# Side-chain swaps in a nanobody against an HTH HARE-type domain protein

Our target is an HTH HARE-type domain-containing protein from Rhodothermales.

Target sequence: MTRYTSLTDRAVRAAAVLDAERTGTTTTLDVKRELRDRGYWATQGDVSRRLARIASGEGWPWWGMGRFRLYGVPARGQRGPAVASRAALVN

Starting nanobody, numbered sequentially along the chain: QVQLQESGGGLVQAGGSLRLSCVASGRTDILYYMVWFRQAPGKERKFVAAIYDGDTAYAESVKGRFTISRDNAKNTVHLQMNSLKPEDTAVYYCHSKNKYTRDHYWGKGTQVTVSS

A model of the two together, with the target as the first chain:
Amino acid sequence: MTRYTSLTDRAVRAAAVLDAERTGTTTTLDVKRELRDRGYWATQGDVSRRLARIASGEGWPWWGMGRFRLYGVPARGQRGPAVASRAALVN
Amino acid sequence: QVQLQESGGGLVQAGGSLRLSCVASGRTDILYYMVWFRQAPGKERKFVAAIYDGDTAYAESVKGRFTISRDNAKNTVHLQMNSLKPEDTAVYYCHSKNKYTRDHYWGKGTQVTVSS
């Protein structure tokens, strides 16, 4: 049984921050996956529009064209230019 | 399950070129986009370039000089690096994700050194 929750910008932002913890970056596809795993009704288009709005309003840099965008997500508790170079070391 | 291996690094003079390769092996059908990151000594790892389904993205510092491309027949992604500068000196890593889980895959890195 699948119960879906209506998507919000707050949920999109939280998913982006969570996904970006290891690399400092996330994508629309990664955020959509995270949201669907949490039970939200998340379409590619809706997630894309919300991420673009969040990034514009909070100064997250992004790179790419068309359907692929990679967003830099600032460290937790900060607003401003993202630290897109944050990375996880693989052990 | 999945292994990524970089190659093509080395020592080159400023203004020169190098071509990096990232070969994916194992269950490559579960892989997503491919990303190059780089890490200079004492600095955080930074985004360089990415490719997904024909679409590409570049960090501003490399745009116009670096080109990412994909050879689907060989499960290989290339990073052509032209007009190299000493500031490009770093270990270059390729990275991908499992499109069905949250698993991350990284190569071991390849050293690029650009001398004046």

Every structure and every change in binding here is a computer prediction, not an experimental observation.

## Step 1: Lys97 to Tyr

We begin in the nanobody's CDR3, where swapping Lys97 to Tyr is predicted to impair binding severely. The lysine forms salt bridges with the target's Asp19 and Asp30, both on helices. With tyrosine, the model cannot place the nanobody with confidence, so we have no new contacts to interpret, though the lost positive charge is a likely cause. The starting design remains our reference, the best so far.

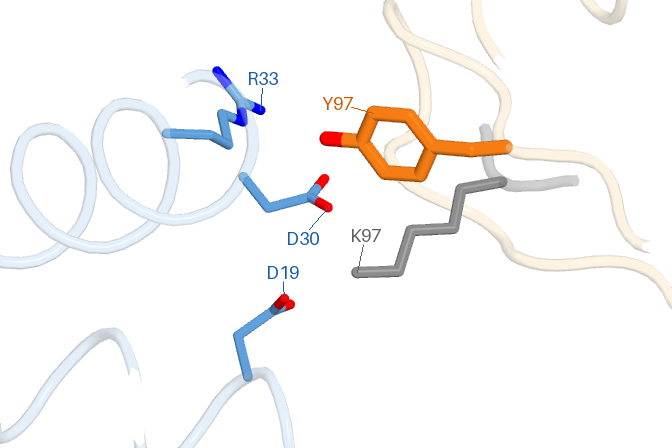
Lys97 to Tyr, laid onto the earlier pose near target Asp19, Asp30 and Arg33, with the old side chain gray, the new one orange and target residues blue. The close-ups each come from a single predicted structure, whose polar contacts are dashed; the text follows the consensus of the predictions, so the two can differ.

## Step 2: Asp55 to Tyr

In CDR2, Asp55 to Tyr ranks much higher. The aspartate only grazes the target's Met65 and Gly66, whereas tyrosine lies against both. A methionine and an exposed stretch of glycine backbone plausibly suit a flat ring better than a short, charged group.

The pose also shifts. The nanobody's Tyr32 gains a hydrogen bond to target Thr27 and contact with Phe68, while its Tyr33 reaches target Leu70. We carry Tyr55 forward in the new reference.

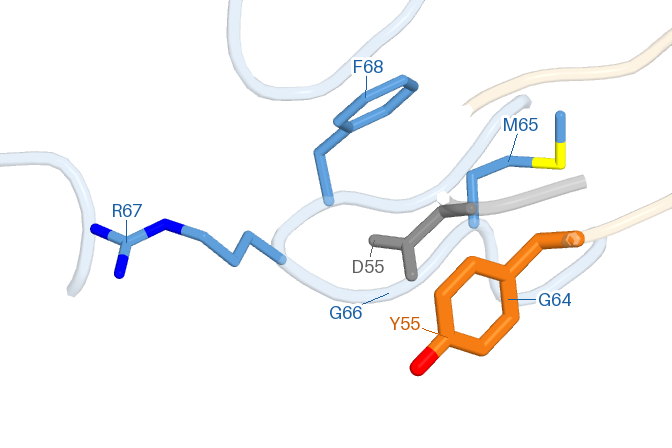
Asp55 to Tyr, beside the target stretch from Gly64 to Phe68.

## Step 3: Tyr55 to Gly

With Tyr55 to Gly, predicted affinity decreases sharply. The ring's packing against target Met65 and Gly66 dwindles to a faint touch on Met65. The nanobody's Tyr32 also loses target Phe68, though it picks up Asp30. So removing the aspartate is apparently not enough to explain step 2; the ring itself seems to contribute. We keep Tyr55.

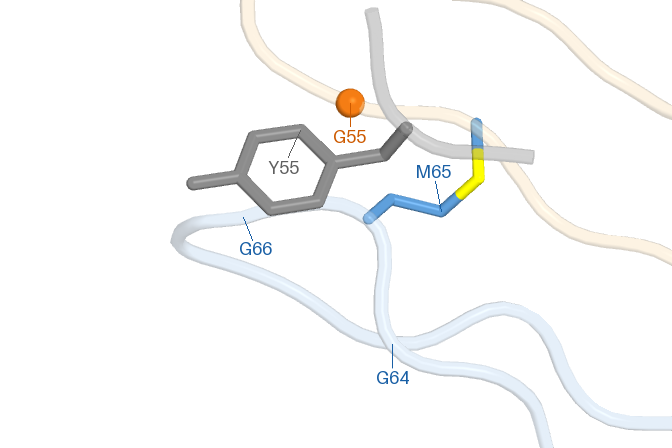
Tyr55 to Gly, with target Gly64, Met65 and Gly66.

## Step 4: Tyr33 to Phe

Turning to CDR1, we swap Tyr33 to Phe, and predicted binding is essentially unchanged. The pose moves, yet either ring rests against Thr27 and Leu70 on the target's strands. The hydroxyl appears dispensable here, and the reference stands.

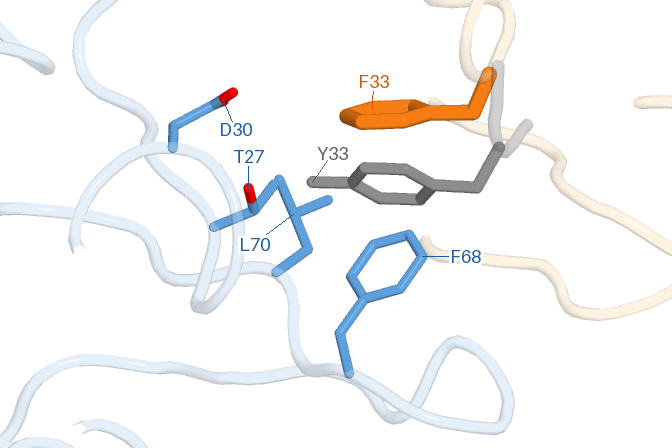
Tyr33 to Phe, among target Thr27, Asp30, Phe68 and Leu70.

## Step 5: Thr101 to Ser

Thr101 to Ser, in CDR3, ranks about level with the reference. Both residues merely brush the target's Arg33, so threonine's extra methyl group probably has little to do. The nanobody's Tyr33 loses its contact with target Leu70 at no evident cost. We stay with threonine.

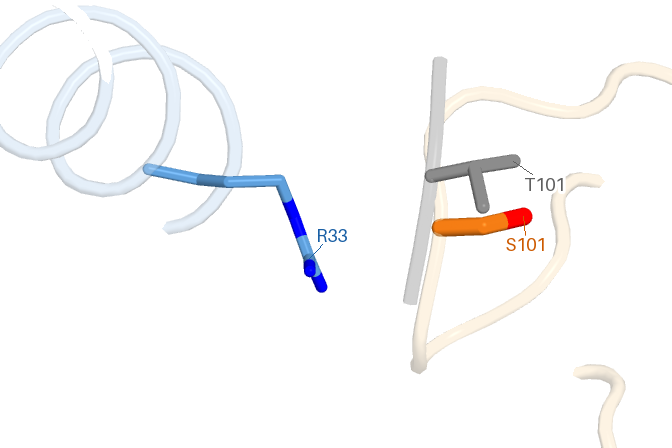
Thr101 to Ser, near target Arg33.

## Step 6: Ala57 to Arg

Back in CDR2, predicted binding is greatly reduced by Ala57 to Arg. Alanine sits against Trp63 on a target strand. Arginine keeps that contact, extends to Gly64 and Met65, and hydrogen-bonds to the Gly64 backbone.

But look at what goes. The neighbouring nanobody residue, Tyr58, loses its backbone hydrogen bond to target Trp63, and framework Phe47 loses target Thr25. The long side chain may disturb a close fit that is worth more than its own new contacts. Ala57 stays.

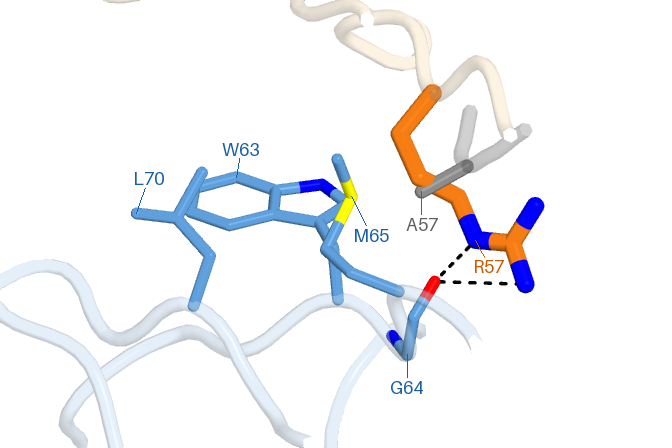
Ala57 to Arg, with target Trp63, Gly64, Met65 and Leu70.

## Step 7: Tyr55 to Phe

Tyr55 to Phe leaves predicted affinity about where it is. Phenylalanine covers the target's Met65 and Gly66 just as tyrosine does, which suggests that the ring does the work and the hydroxyl adds little. The reference retains tyrosine.

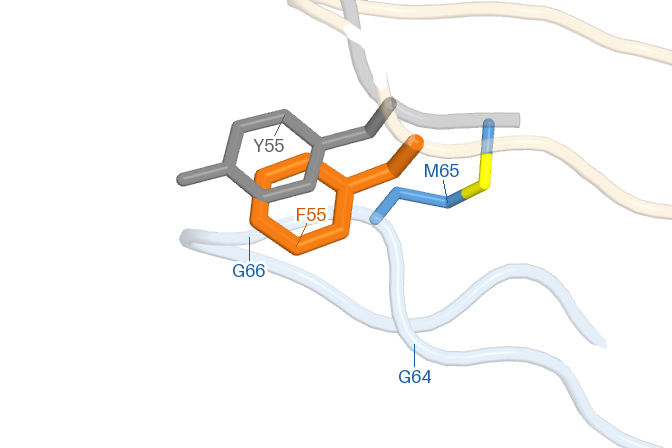
Tyr55 to Phe, alongside target Gly64, Met65 and Gly66.

## Step 8: Tyr55 to Asn

The swap of Tyr55 to Asn ranks far lower. Asparagine still meets target Met65 but no longer covers Gly66. In CDR1, Tyr32 loses its hydrogen bond to target Thr27, and Tyr33 loses Leu70. Asparagine resembles the original aspartate without its charge, so again the likely need is a broad aromatic surface. We hold on to Tyr55.

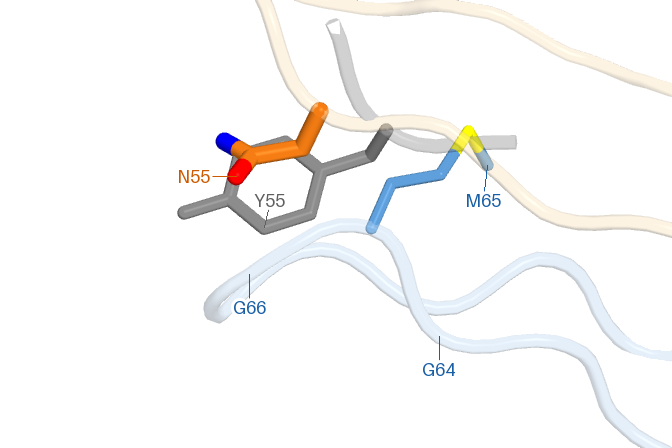
Tyr55 to Asn, next to target Gly64, Met65 and Gly66.

## Step 9: Arg102 to Met

In CDR3, Arg102 to Met is predicted to impair binding. Arginine forms salt bridges with Glu34 and Asp37 on a target helix. Methionine instead leans against target Asp30 and Arg33, the pose shifts, and the nanobody's Tyr33 parts from target Leu70. Nonpolar packing seems a poor substitute for charge pairing on this acidic surface, and we keep the arginine.

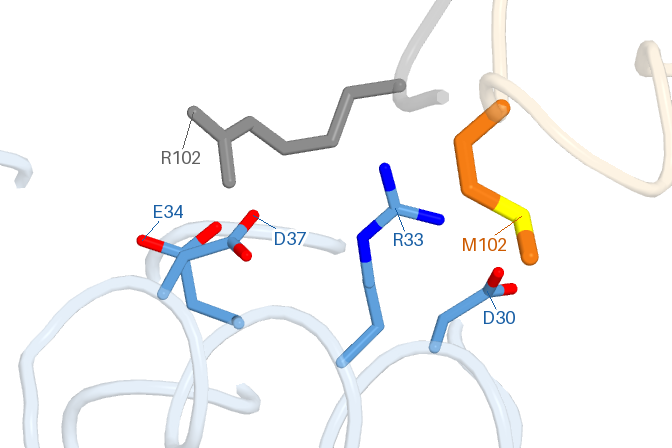
Arg102 to Met, with target Asp30, Arg33, Glu34 and Asp37.

## Step 10: His95 to Ser

Predicted affinity decreases with His95 to Ser, at the base of CDR3. The histidine ring rests against Thr23 in a target loop, while serine makes no consistent contact with the target. It is probably too short to span the gap. His95 remains in the reference.

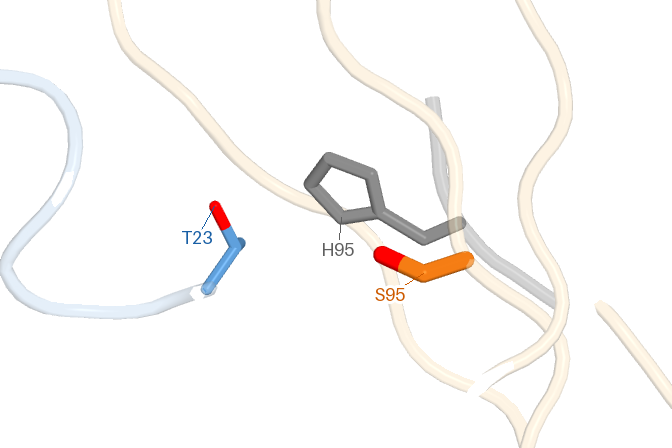
His95 to Ser, near target Thr23.

## Step 11: Lys97 to Arg

Lys97 to Arg is predicted to improve binding. Both side chains form salt bridges with target Asp19 and Asp30, but arginine's broad guanidinium group offers more hydrogen-bond donors and may engage them better.

Nearby, the nanobody's Arg102 gains a salt bridge to target Asp19 and packing against Asp30 and Arg33, although Tyr33 lets go of target Leu70. Some of the benefit may therefore be indirect. The design with Tyr55 and Arg97 becomes our reference.

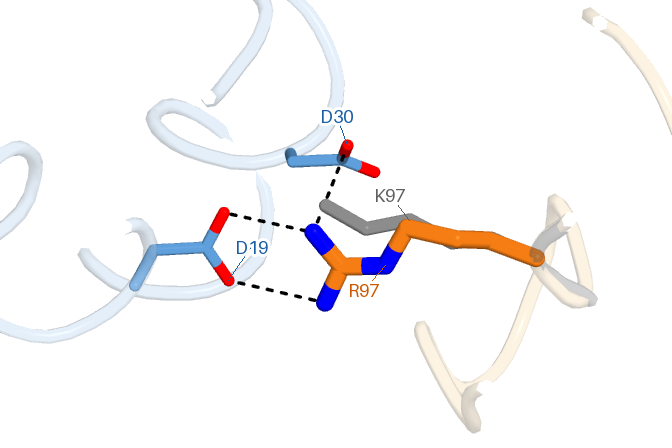
Lys97 to Arg, with the old binder laid onto the new pose beside target Asp19 and Asp30.

## Step 12: Tyr55 to Gly

With Arg97 now in place, Tyr55 to Gly ranks lower than the reference. Packing against the target's Met65 and Gly66 gives way to glancing contact with those residues and Gly64, and the nanobody's Tyr32 loses its hydrogen bond to target Thr27. The drop is milder than in step 3. Arg97 may cushion the loss, but it does not appear to replace the ring, which we keep.

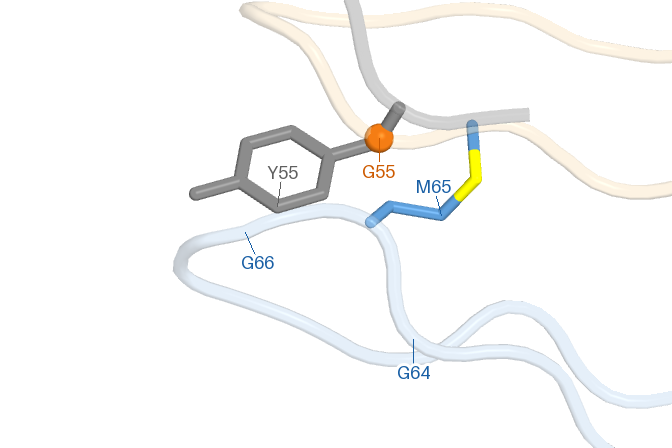
Tyr55 to Gly in the Arg97 design, with target Gly64, Met65 and Gly66.

## Step 13: Tyr32 to Phe

Predicted binding is about the same after Tyr32 to Phe in CDR1. Tyrosine hydrogen-bonds to target Thr27 and Asp30 and lies against Phe68. Phenylalanine gives up those bonds, keeps Phe68 and adds Leu29.

The nanobody's Arg102 also rearranges, losing its salt bridge to target Asp19 and trading packing against Asp30 and Glu34 for Asp37. These losses are either minor or offset, and the reference is unchanged.

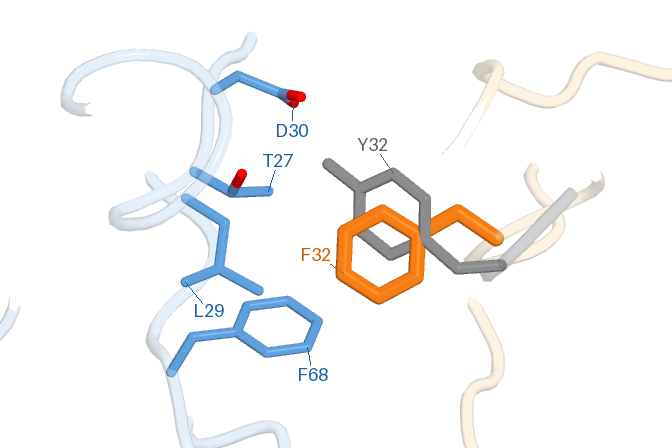
Tyr32 to Phe, among target Thr27, Leu29, Asp30 and Phe68.

## Step 14: Tyr32 to Ser

Tyr32 to Ser ranks roughly equal to the reference. Serine keeps neither the hydrogen bonds to target Thr27 and Asp30 nor the contact with Phe68. Elsewhere on the nanobody, Tyr52 loses target Met65, Arg102 loses its Asp19 salt bridge and Asp30 packing, and Arg97 comes near the like charge of target Arg33.

The contacts do not explain why this costs so little. Tyr32 stays, but a well-connected residue can evidently be dispensable in these predictions.

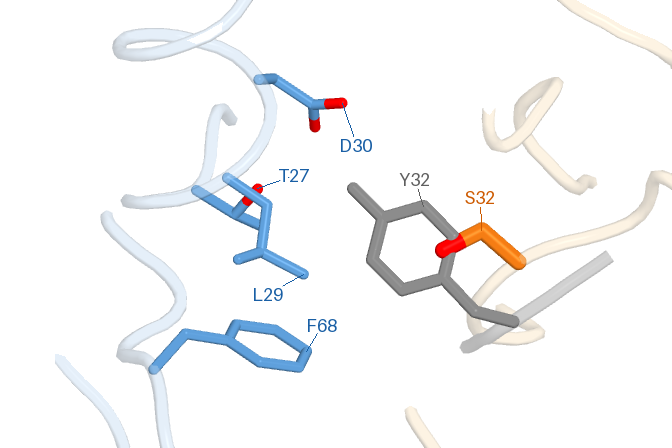
Tyr32 to Ser, with target Thr27, Leu29, Asp30 and Phe68.

## Step 15: Arg97 to Gln

When we swap Arg97 to Gln, predicted binding is strongly reduced. The salt bridges to target Asp19 and Asp30 vanish, leaving only marginal contact with Asp30. The pose shifts, the nanobody's Tyr32 loses its hydrogen bonds to target Thr27 and Asp30, and Arg102 loses its salt bridge to Asp19.

Glutamine is polar but neutral. Taken with tyrosine, lysine and arginine, it points to a need for positive charge here. We retain Arg97.

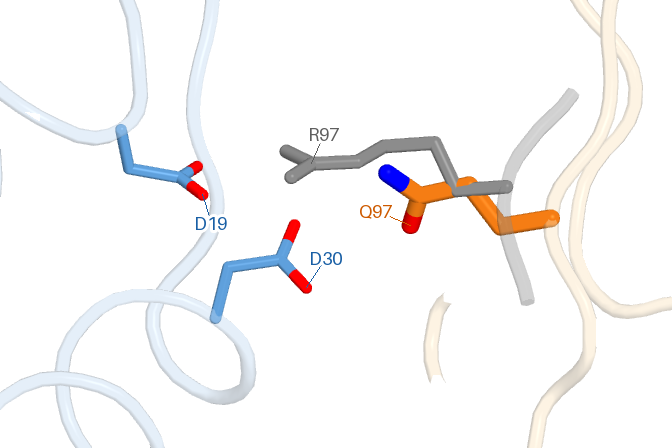
Arg97 to Gln, facing target Asp19 and Asp30.

## Step 16: Ala57 to Met

Ala57 to Met brings a large decrease in predicted affinity. Methionine keeps alanine's contact with target Trp63 and adds Leu70, and in the shifted pose the nanobody's Tyr33 reaches target Met65. Yet the backbone hydrogen bond from nanobody Tyr58 to target Trp63 disappears, just as it does with arginine.

Since a charged and a nonpolar side chain both break that bond, bulk is the likely problem. We keep alanine.

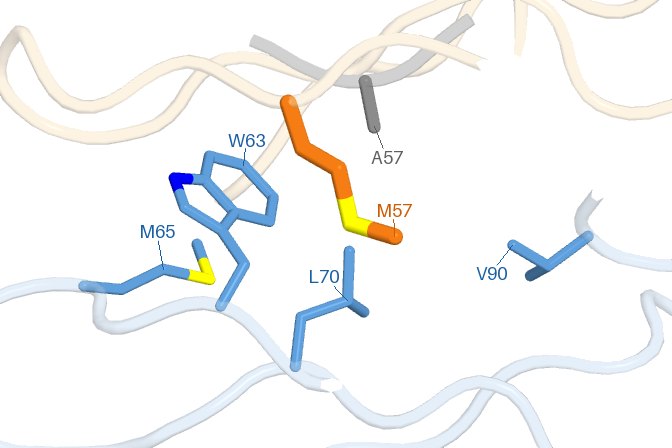
Ala57 to Met, with target Trp63, Met65, Leu70 and Val90.

## Step 17: Tyr100 to Phe

In CDR3, Tyr100 to Phe makes no appreciable difference to predicted binding. Either residue only skims the target's Arg33, so the hydroxyl seems to have no role at the interface. The reference keeps Tyr100.

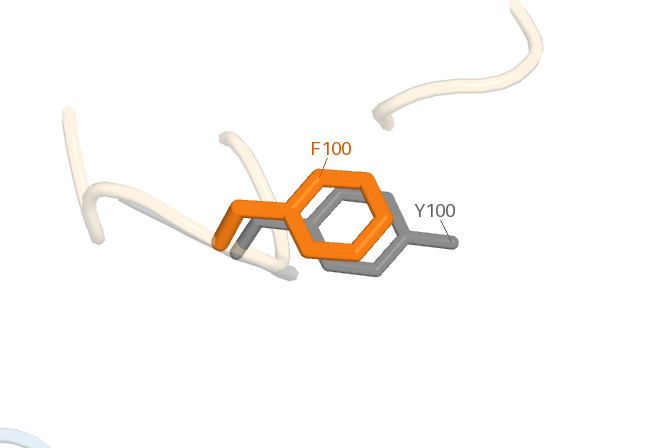
Tyr100 to Phe, with no target residue close enough to be drawn.

## What this target wants from a binder

Our best design carries Asp55 to Tyr and Lys97 to Arg. It ranks far higher than the starting nanobody, and its interface is predicted with confidence.

Final nanobody: QVQLQESGGGLVQAGGSLRLSCVASGRTDILYYMVWFRQAPGKERKFVAAIYDGYTAYAESVKGRFTISRDNAKNTVHLQMNSLKPEDTAVYYCHSRNKYTRDHYWGKGTQVTVSS

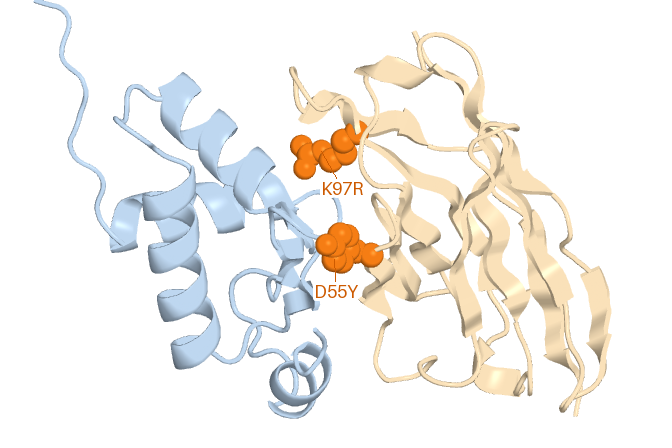
The final complex, with the target pale blue, the nanobody pale orange and the changed side chains, Tyr55 and Arg97, as orange spheres.

The predictions favor positive charge in CDR3, facing the target's acidic helices. Nanobody position 97 pairs with target Asp19 and Asp30, and arginine ranks above lysine there. Arg102 adds salt bridges to target Asp19, Glu34 and Asp37.

In CDR2, they favor an aromatic ring at 55, either tyrosine or phenylalanine, over target Met65 and Gly66. At 57 they favor alanine, which seems small enough to let Tyr58's backbone hydrogen-bond to target Trp63.

Histidine is preferred to serine at nanobody position 95, against target Thr23. Framework Phe37 and Trp106 also meet Thr23, and Phe47 lies against target Thr25, Trp63 and Leu70, though no step tests those framework residues. Positions 32, 33, 100 and 101 tolerate the swaps tried.

What should we avoid? The predictions argue against neutral residues at 97 and 102, glycine or short polar side chains at 55, and long side chains at 57, even ones that make new contacts.